The starting design is a 124-residue nanobody modelled against a bacterial RNA polymerase sigma factor.

Target sequence: MSQINDIALVAQVVAFKNTRAFDTLVKKYQSPIRRFFLHQTLGDTELSDDLAQETFIKAYTNLASFKNLSSFSTWLYRIAYNIFYDYIRSKKETSGLETWEIDAVYQTEQRQVGEHMDIYRGLSQLKEVERTCITLFFMEDLPIEKIAVITGMPAGTIKSHLSRGKTKLTTFLKQNGYDGKR

Starting nanobody: QVQLQESGGGLVQAGGSLKLSCTASGLNPISSDLGWFRQIARKKREFVASISWDGETINYLDSVKGRFIISRDDAKNTLYLQMNSLKPEDTAVYYCAAKVHRWRGGEVRPRYYWGQGTQVTVSS

Predicted complex (target, then binder):
């Protein structure tokens, strides 16, 4: 769906409270946003679905502030990027000694991680910023200019992450007998 | 199905060394802080060591600092505890633990998993 169709749908949501127009935007973008998070979380479907849901909640609640300075898709990916790095930052804040809860010792809940794909093993070799750039450029087909808007990184920094990430990924795939999975 | 399985416990003489391992199945290492706890008979389970998901935050109980070394190998999904200069007061059941960072309601919410424990006995 073109950027012009997205602009019309946003206008229907903002001006007329047309919730069906927002559902159309969700249907269009839920797969690529979920895929973005699956690559970042190395296939953790529960975490990826929760992060994707938060992305669309924030998109809806902040939709009136979308000023068409970028495409809707670029604006949405920026929200997704920011939420993932909020998750990263919050994990650092909860990794201190005092954050281990003694009462949690008695929790019995268990969850399965989905089947590991070879691509997730390859992506695990990358630093988080390299994985982000690889995902946006090679898997989502975004040009470097849009990645710079999404992430706030200069183009040269993005190119450096892509080069390092691509080298690590291709080295991993060759060492493990794969023939160029993306 | 999340499972944590400790190994490497046993009997060792004071001053000796022992290396504990914990293999994790069903855990995503990029979302998991890992730690070791121990329980001395008739006492509360106490913290021994932890290592964050990115490996950048490491904490130790003061009484083991300098003697114990925690590490993780995410490729093997395995946590280690190298225990050196062991003392009889280190005798305990040692538990592997995972703090899995989830996301709910706009914030990180941890979920905890525990192994079955492995006995370490240090004789004088």
């Amino acid at each position: 769906m073109s950027q012009i169709n997205d602009i019309a749908l946003v206008a229907q949501v903002v001006a007329f409270k047309n919730t069906r127009a927002f559902d159309t935007l969700v249907k269009k973008y839920q797969s690529p946003i979920r895929r973005f998070f699956l690559h970042q979380t190395l296939g953790d479907t529960e975490l990826s679905d929760d992060l994707a849901q938060e992305t669309f909640i924030k998109a809806y609640t902040n939709l009136a502030s979308f000023k068409n300075l970028s495409s809707f898709s670029t604006w949405l990916y920026r929200i997704a990027y920011n939420i993932f790095y909020d998750y990263i930052r919050s994990k650092k804040e909860t990794s201190g000694l005092e954050t281990w809860e003694i009462d949690a010792v008695y929790q019995t809940e268990q969850r399965q991680v989905g089947e590991h794909m070879d691509i997730y093993r390859g992506l695990s070799q990358l630093k988080e910023v390299e994985r982000t750039c690889i995902t946006l450029f090679f898997m989502e087909d975004l040009p470097i200019e849009k990645i710079a808007v999404i992430t706030g990184m200069p183009a040269g920094t993005i190119k450096s992450h892509l080069s390092r990430g691509k080298t690590k990924l291709t080295t991993f795939l060759k060492q493990n007998g794969y023939d160029g999975k993306r | 199905q999340v499972q944590l399985q400790e190994s490497g416990g046993g009997l060792v003489q004071a001053g000796g060394s022992l290396k504990l391992s914990c293999t994790a199945s069903g855990l995503n290492p990029i979302s998991s802080d890992l730690g070791w706890f121990r329980q001395i008979a008739r006492k509360k389970r106490e913290f021994v060591a932890s290592i964050s998901w990115d490996g950048e935050t490491i904490n130790y109980l003061d009484s083991v600092k300098g003697r114990f070394i925690i590490s993780r190998d995410d490729a093997k999904n395995t946590l280690y505890l190298q225990m050196n200069s062991l003392k009889p007061e280190d005798t305990a059941v040692y538990y592997c633990a995972a703090k899995v960072h989830r996301w709910r309601g706009g914030e990180v919410r941890p979920r905890y998993y525990w192994g079955q424990g492995t006995q370490v006995t240090v004789s004088s």

Residues are numbered sequentially along each chain, without antibody numbering. Structures are computed, not measured, and so is every verdict on whether an edit helps, hurts or preserves binding.

The binder's CDR3 lays Trp103 against the target's helical residues Leu51, Ile83 and Tyr87, while its Arg102 pairs with the target's Asp44 and Glu46. CDR1 and CDR2 meet the target around Leu42, Lys91 and Lys92. The target's loop residue Trp100 rests among the binder's Asp33, Phe37, Ser50, Lys99 and Tyr112.

The first mutant, tryptophan 103 to tyrosine with tyrosine 112 to histidine, scores level with the start and is not kept. Tyr103 covers much the same target patch, trading Asp86 for Asp50. His112 still lies against the target's Trp100 but loses a hydrogen bond to its Thr99 backbone. Smaller rings appear to fit both sites.

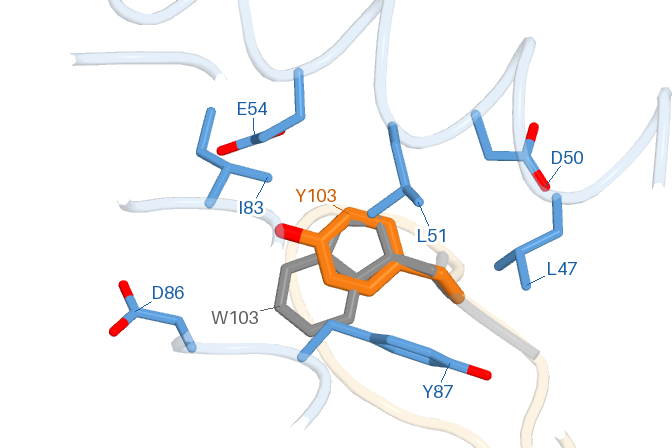
Tryptophan 103 to tyrosine, with the old side chain gray, the new one orange and target residues, including Leu51 and Tyr87, blue. In every panel, a dashed line is a polar contact in that particular model; the description keeps to bonds found in a majority of the models.

Serine 31 to leucine, aspartate 33 to tyrosine and lysine 99 to arginine together score far below the start. No reliable pose emerges. The original Asp33 and Lys99 hydrogen-bond to the target's Ser95 and Thr99 beside its Trp100, where larger side chains may lack room.

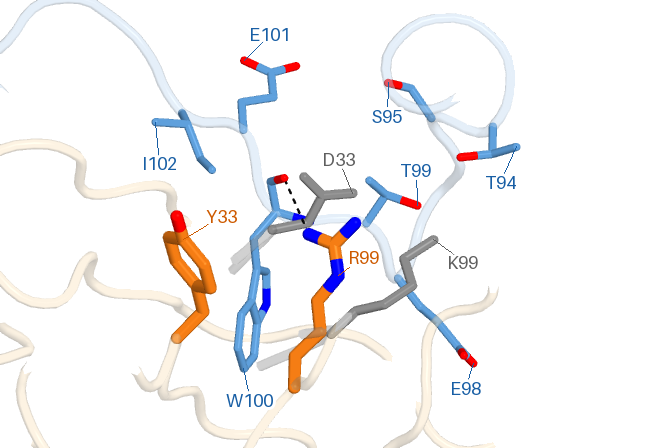
Lysine 99 to arginine and aspartate 33 to tyrosine, near target Ser95, Thr99 and Trp100.

Serine 31 to arginine, tryptophan 53 to methionine and alanine 97 to proline are predicted to weaken binding sharply. The placement becomes uncertain. Trp53 had covered the target's Ile88, Lys91 and Lys92, and proline could distort the base of CDR3, but the causes cannot be separated.

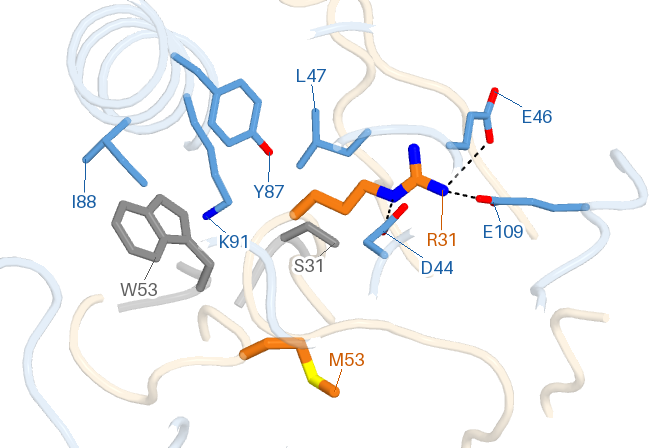
Serine 31 to arginine and tryptophan 53 to methionine, near target Asp44, Ile88 and Lys91.

Isoleucine 30 to tyrosine with tyrosine 112 to histidine is predicted to be harmless, without displacing the start. Tyr30 keeps the target's Thr41 and Leu42 and adds Phe84 and Ile88, while His112 gives up its Thr99 and Ala104. Gains and losses may cancel.

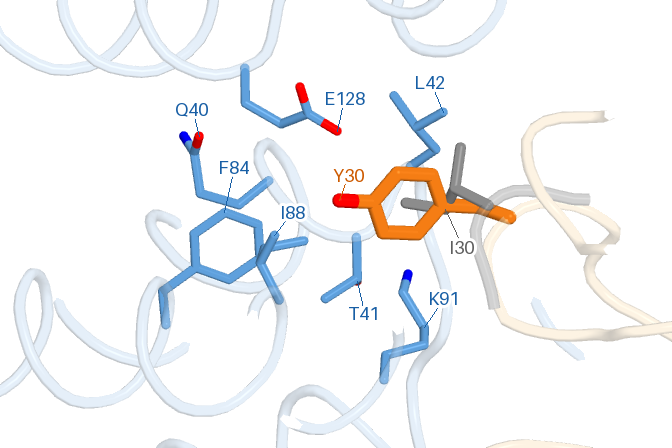
Isoleucine 30 to tyrosine, near target Leu42, Phe84 and Ile88.

A mutant combining serine 31 to threonine, valine 100 to threonine and histidine 101 to proline scores above the start and becomes the running best. Thr31 hydrogen-bonds to the target's Asp44, which serine only grazed, and Thr100 reaches the target's Arg111. Pro101 gives up histidine's hydrogen bonds but stays against the target's Tyr87 and Lys91, perhaps stiffening the loop. Salt bridges also form from the binder's Asp33 to Lys91 and from its Arg102 to Asp50, replacing the one to Asp44.

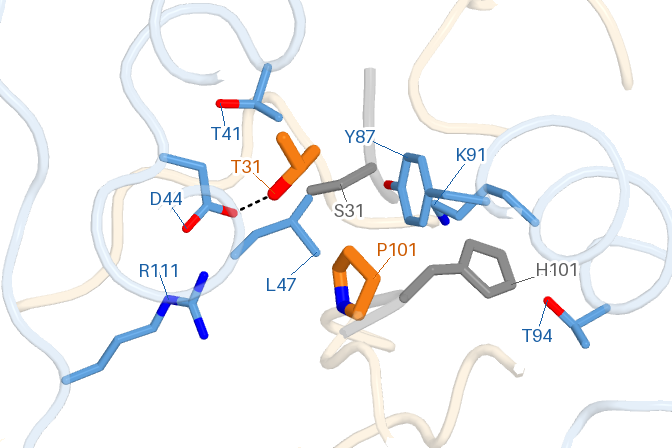
Histidine 101 to proline and serine 31 to threonine, near target Asp44, Tyr87 and Lys91.

Tryptophan 53 to aspartate, proline 101 to glycine and tyrosine 112 to alanine are predicted to be harmful. Asp53 pairs with the target's Lys91, but Gly101 leaves its Tyr87, Ala112 retains only its Trp100, and the binder shifts. One new charge pair apparently cannot replace the lost ring contacts.

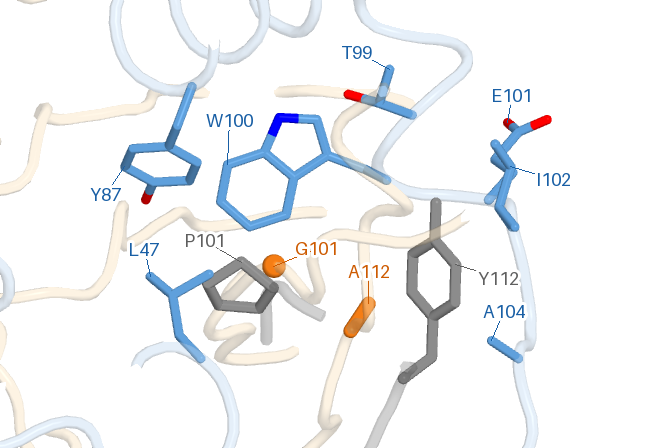
Tyrosine 112 to alanine and proline 101 to glycine, near target Tyr87 and Trp100.

With glycine 35 to threonine, threonine 100 to serine and arginine 102 to lysine, the design falls far below the running best. It has no dependable pose. Lysine may not span the target's Glu46 and Asp50 as arginine's broad tip does, and Thr35 may crowd the target's Trp100.

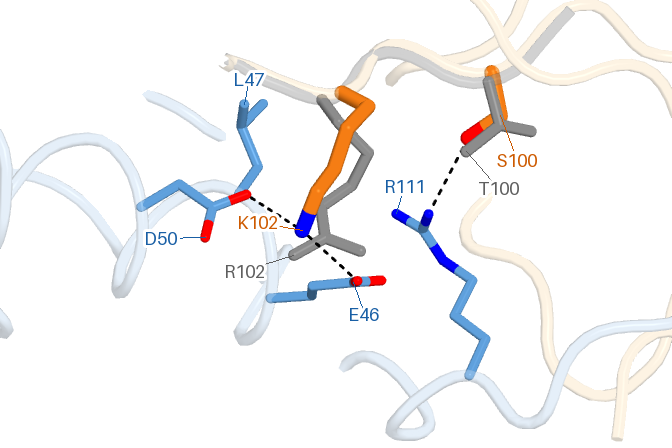
Arginine 102 to lysine and threonine 100 to serine, near target Glu46, Asp50 and Arg111.

Aspartate 33 to asparagine, leucine 34 to phenylalanine, proline 101 to leucine and arginine 104 to tyrosine are predicted to be very harmful. The model cannot settle on a placement. Asparagine lacks the charge that paired with the target's Lys91, one possible cause among several.

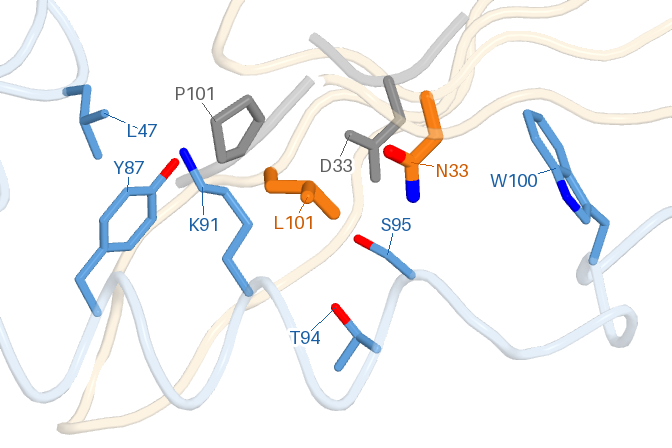
Proline 101 to leucine and aspartate 33 to asparagine, near target Tyr87, Lys91 and Ser95.

Isoleucine 30 to tyrosine and tyrosine 112 to histidine, now made on the running best, are predicted to strengthen binding and are carried forward. Tyr30 extends from the target's Leu42 to Ser124. His112 keeps the old contacts and adds a hydrogen bond to the target's Glu101 backbone. This pair was neutral on the start, so its value seems to depend on the surrounding residues.

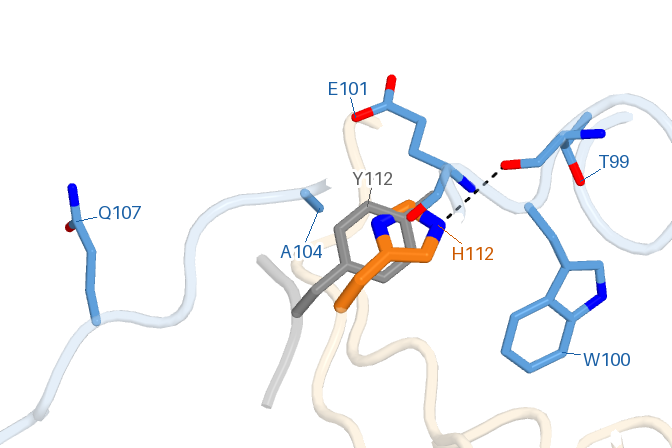
Tyrosine 112 to histidine, near target Thr99, Trp100 and Glu101.

Leucine 34 to isoleucine with valine 108 to alanine scores below the running best. Val108 lay across the target's Tyr87, Ser90, Lys91 and Thr94, whereas alanine only brushes Ser90, probably leaving a gap. The binder's Asp33 also loses its salt bridge.

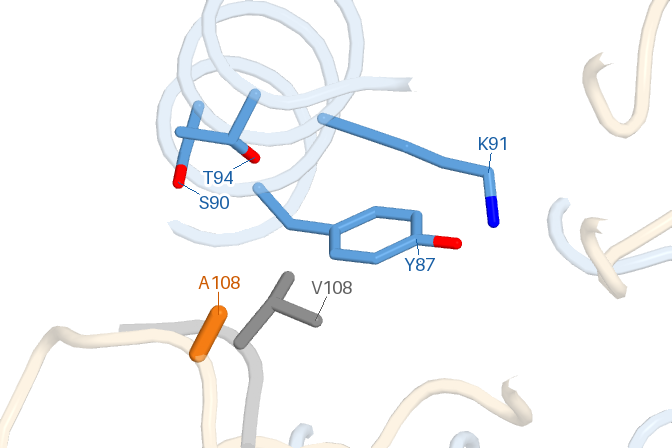
Valine 108 to alanine, near target Tyr87, Ser90 and Lys91.

Aspartate 54 to arginine, tryptophan 103 to tyrosine, glycine 105 to lysine and proline 110 to tyrosine are predicted to be helpful, giving a new running best. Three positions without steady contacts now form hydrogen bonds to the target: Arg54 to the Ser124 backbone, Lys105 through its own backbone to Glu54, and Tyr110 to Thr94. Tyr103 holds a smaller patch than tryptophan did, and the binder's Trp53 moves to the target's Leu42 and Ser124. The wider polar footprint may explain the gain, though no edit is isolated.

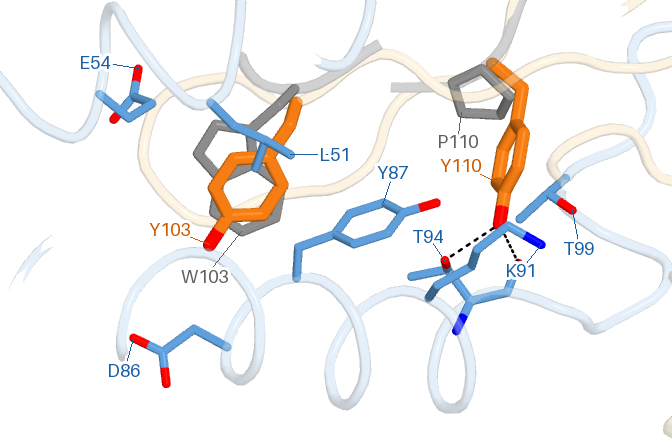
Tryptophan 103 to tyrosine and proline 110 to tyrosine, near target Leu51, Tyr87 and Thr94.

Tyrosine 30 to phenylalanine with valine 108 to proline is predicted to weaken binding. Phe30 touches more of the target, adding Met117, Tyr120 and Arg121. However, Pro108 and the binder's Pro101 both lose the target's Tyr87 and Lys91, which likely matters more.

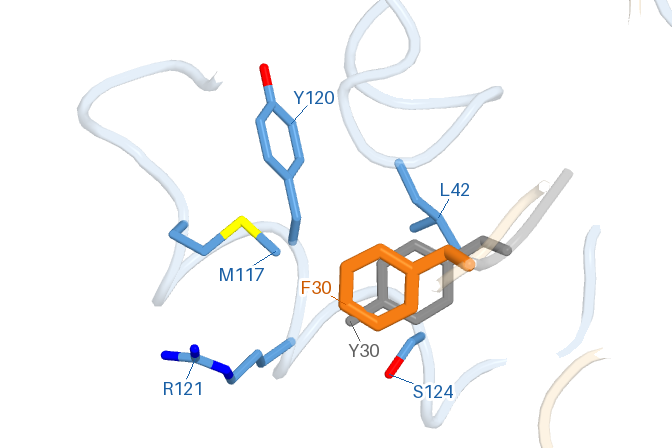
Tyrosine 30 to phenylalanine, near target Leu42, Met117 and Tyr120.

Tyrosine 110 to glutamate and arginine 111 to histidine score about even with the running best, which stays. Glu110 still hydrogen-bonds to the target's Thr94 and pairs with its Lys91. His111 exchanges a salt bridge to the target's Glu46 for a hydrogen bond to Glu109. One set of polar contacts seems to stand in for another.

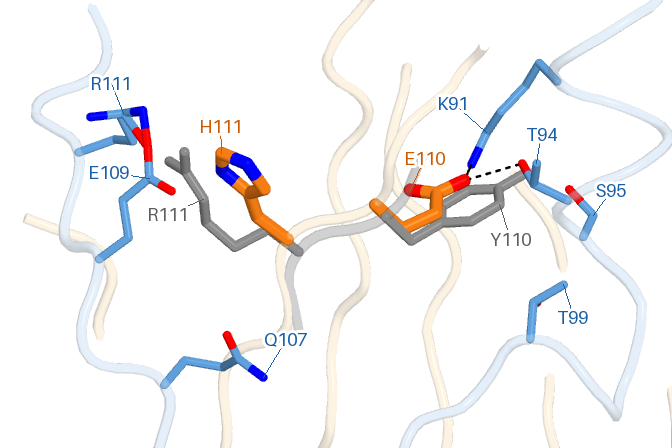
Tyrosine 110 to glutamate and arginine 111 to histidine, near target Lys91, Thr94 and Glu109.

Proline 29 to glutamine with tryptophan 53 to serine leaves predicted binding essentially unchanged and is not adopted. Position 29 has no steady contact either way. Ser53 replaces contact with the target's Leu42 and Ser124 by a hydrogen bond to Lys91, suggesting that the large ring is dispensable here.

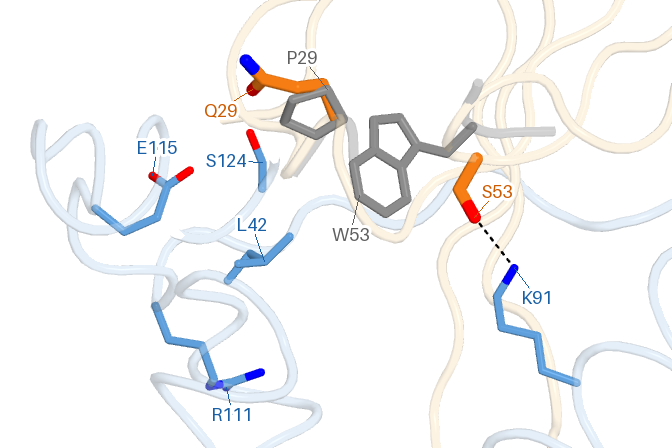
Tryptophan 53 to serine and proline 29 to glutamine, with target Leu42, Lys91 and Ser124.

Three reversions, threonine 31 to serine, proline 101 to histidine and tyrosine 103 to tryptophan, score below the running best. The contacts do not explain this well: Ser31 and His101 keep their partners, and Trp103 gains some. Elsewhere the binder's Lys105 loses its bond to the target's Glu54, and its Arg54 nears the like-charged target Arg131.

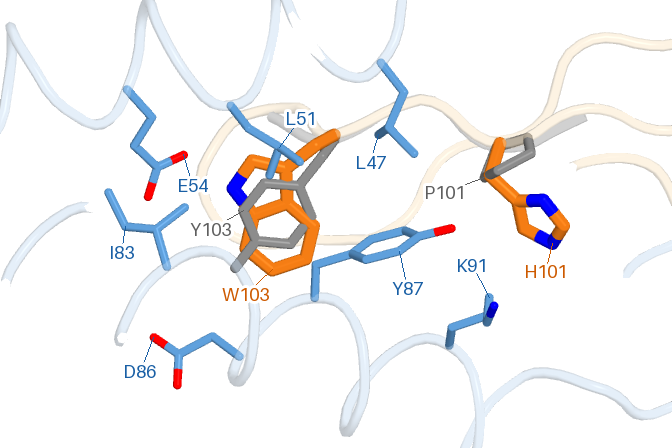
Tyrosine 103 to tryptophan and proline 101 to histidine, near target Glu54, Tyr87 and Lys91.

Asparagine 28 to threonine, leucine 34 to asparagine and arginine 111 to phenylalanine are predicted to weaken binding greatly. No trustworthy pose remains. Asn28 had bonded to the target's Leu42 backbone, and Arg111 to its Glu46. A polar residue at the usually inward-facing position 34 could also unsettle the nanobody's fold.

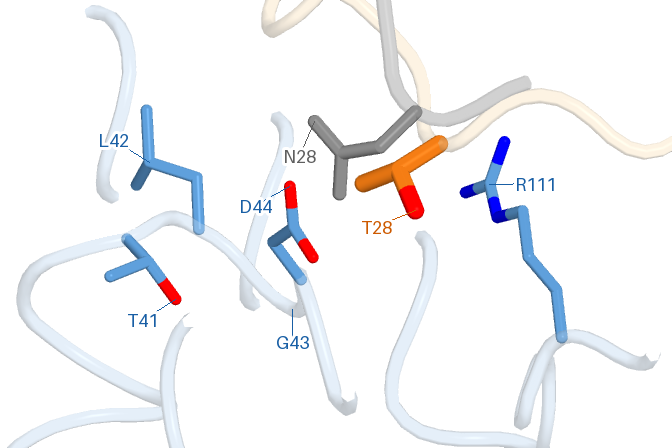
Asparagine 28 to threonine, laid onto the earlier design's pose near target Leu42 and Asp44.

Serine 50 to phenylalanine, alanine 97 to phenylalanine, valine 108 to histidine and tyrosine 113 to valine score far below the running best. His108 adds hydrogen bonds to the target's Ser90 and Lys91, but the binder shifts, and Phe50 meets target residues Thr94 to Gly96 instead of Trp100. Two bulky rings may crowd the space that tryptophan occupied.

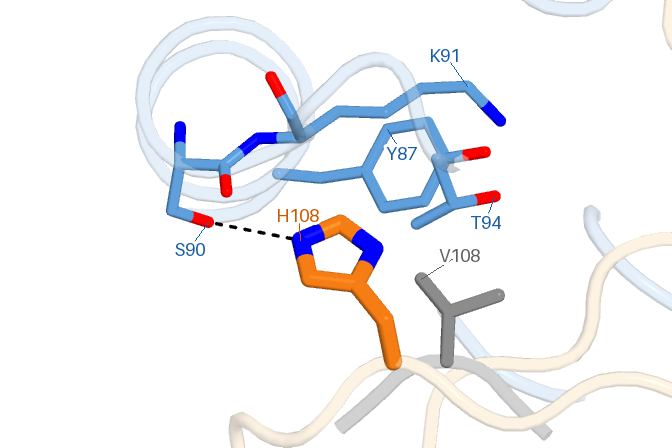
Valine 108 to histidine, near target Tyr87, Ser90 and Lys91.

Threonine 31 to valine with tyrosine 113 to histidine is predicted to be harmful. Valine matches threonine's shape but lacks the hydroxyl that bonded to the target's Asp44. That loss is a plausible cause, since His113 hardly reaches the target.

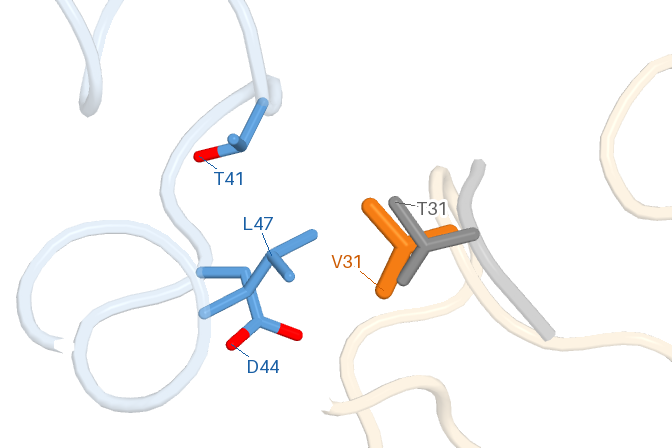
Threonine 31 to valine, near target Thr41, Asp44 and Leu47.

The overall best is the mutant that introduced Arg54, Tyr103, Lys105 and Tyr110, on top of Tyr30, Thr31, Thr100, Pro101 and His112. It scores far above the start, with a confidently predicted interface.

Final nanobody: QVQLQESGGGLVQAGGSLKLSCTASGLNPYTSDLGWFRQIARKKREFVASISWRGETINYLDSVKGRFIISRDDAKNTLYLQMNSLKPEDTAVYYCAAKTPRYRKGEVRYRHYWGQGTQVTVSS

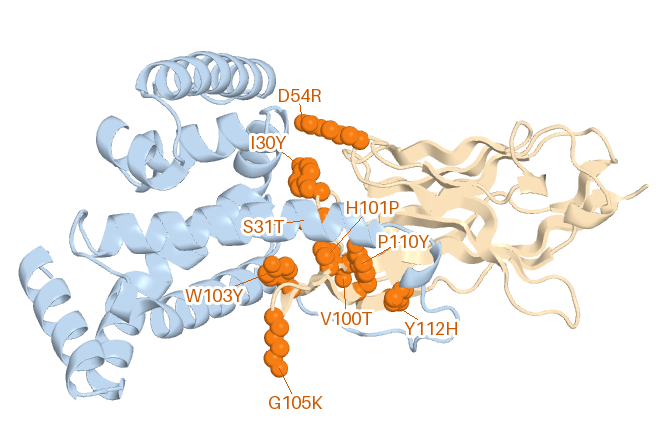
The final complex, with the target pale blue, the binder pale orange and side chains that differ from the start as orange spheres.

The predictions favor a binder that holds several neighbouring patches, although the edits came in groups and single preferences remain inferences. The target's acidic Asp44, Glu46 and Asp50 suit a hydroxyl at binder position 31 and arginine at 102. Its helical face around Leu51, Tyr87 and Lys91 suits proline at 101, an aromatic ring at 103 and valine at 108, with Asp33 supplying a countercharge. Tyrosine at 30 covers the target's Leu42, a hydrogen-bonding side chain at 110 meets its Thr94, and Lys99 and His112 flank its Trp100. Binder positions 29, 53 and 111 allow some variation.

The predictions argue against adding bulk around the target's Trp100 at binder positions 33, 35, 50 and 97, disturbing the binder's Leu34, removing the hydroxyl at 31, or giving up contact with the target's Tyr87 and Lys91 for extra contacts elsewhere.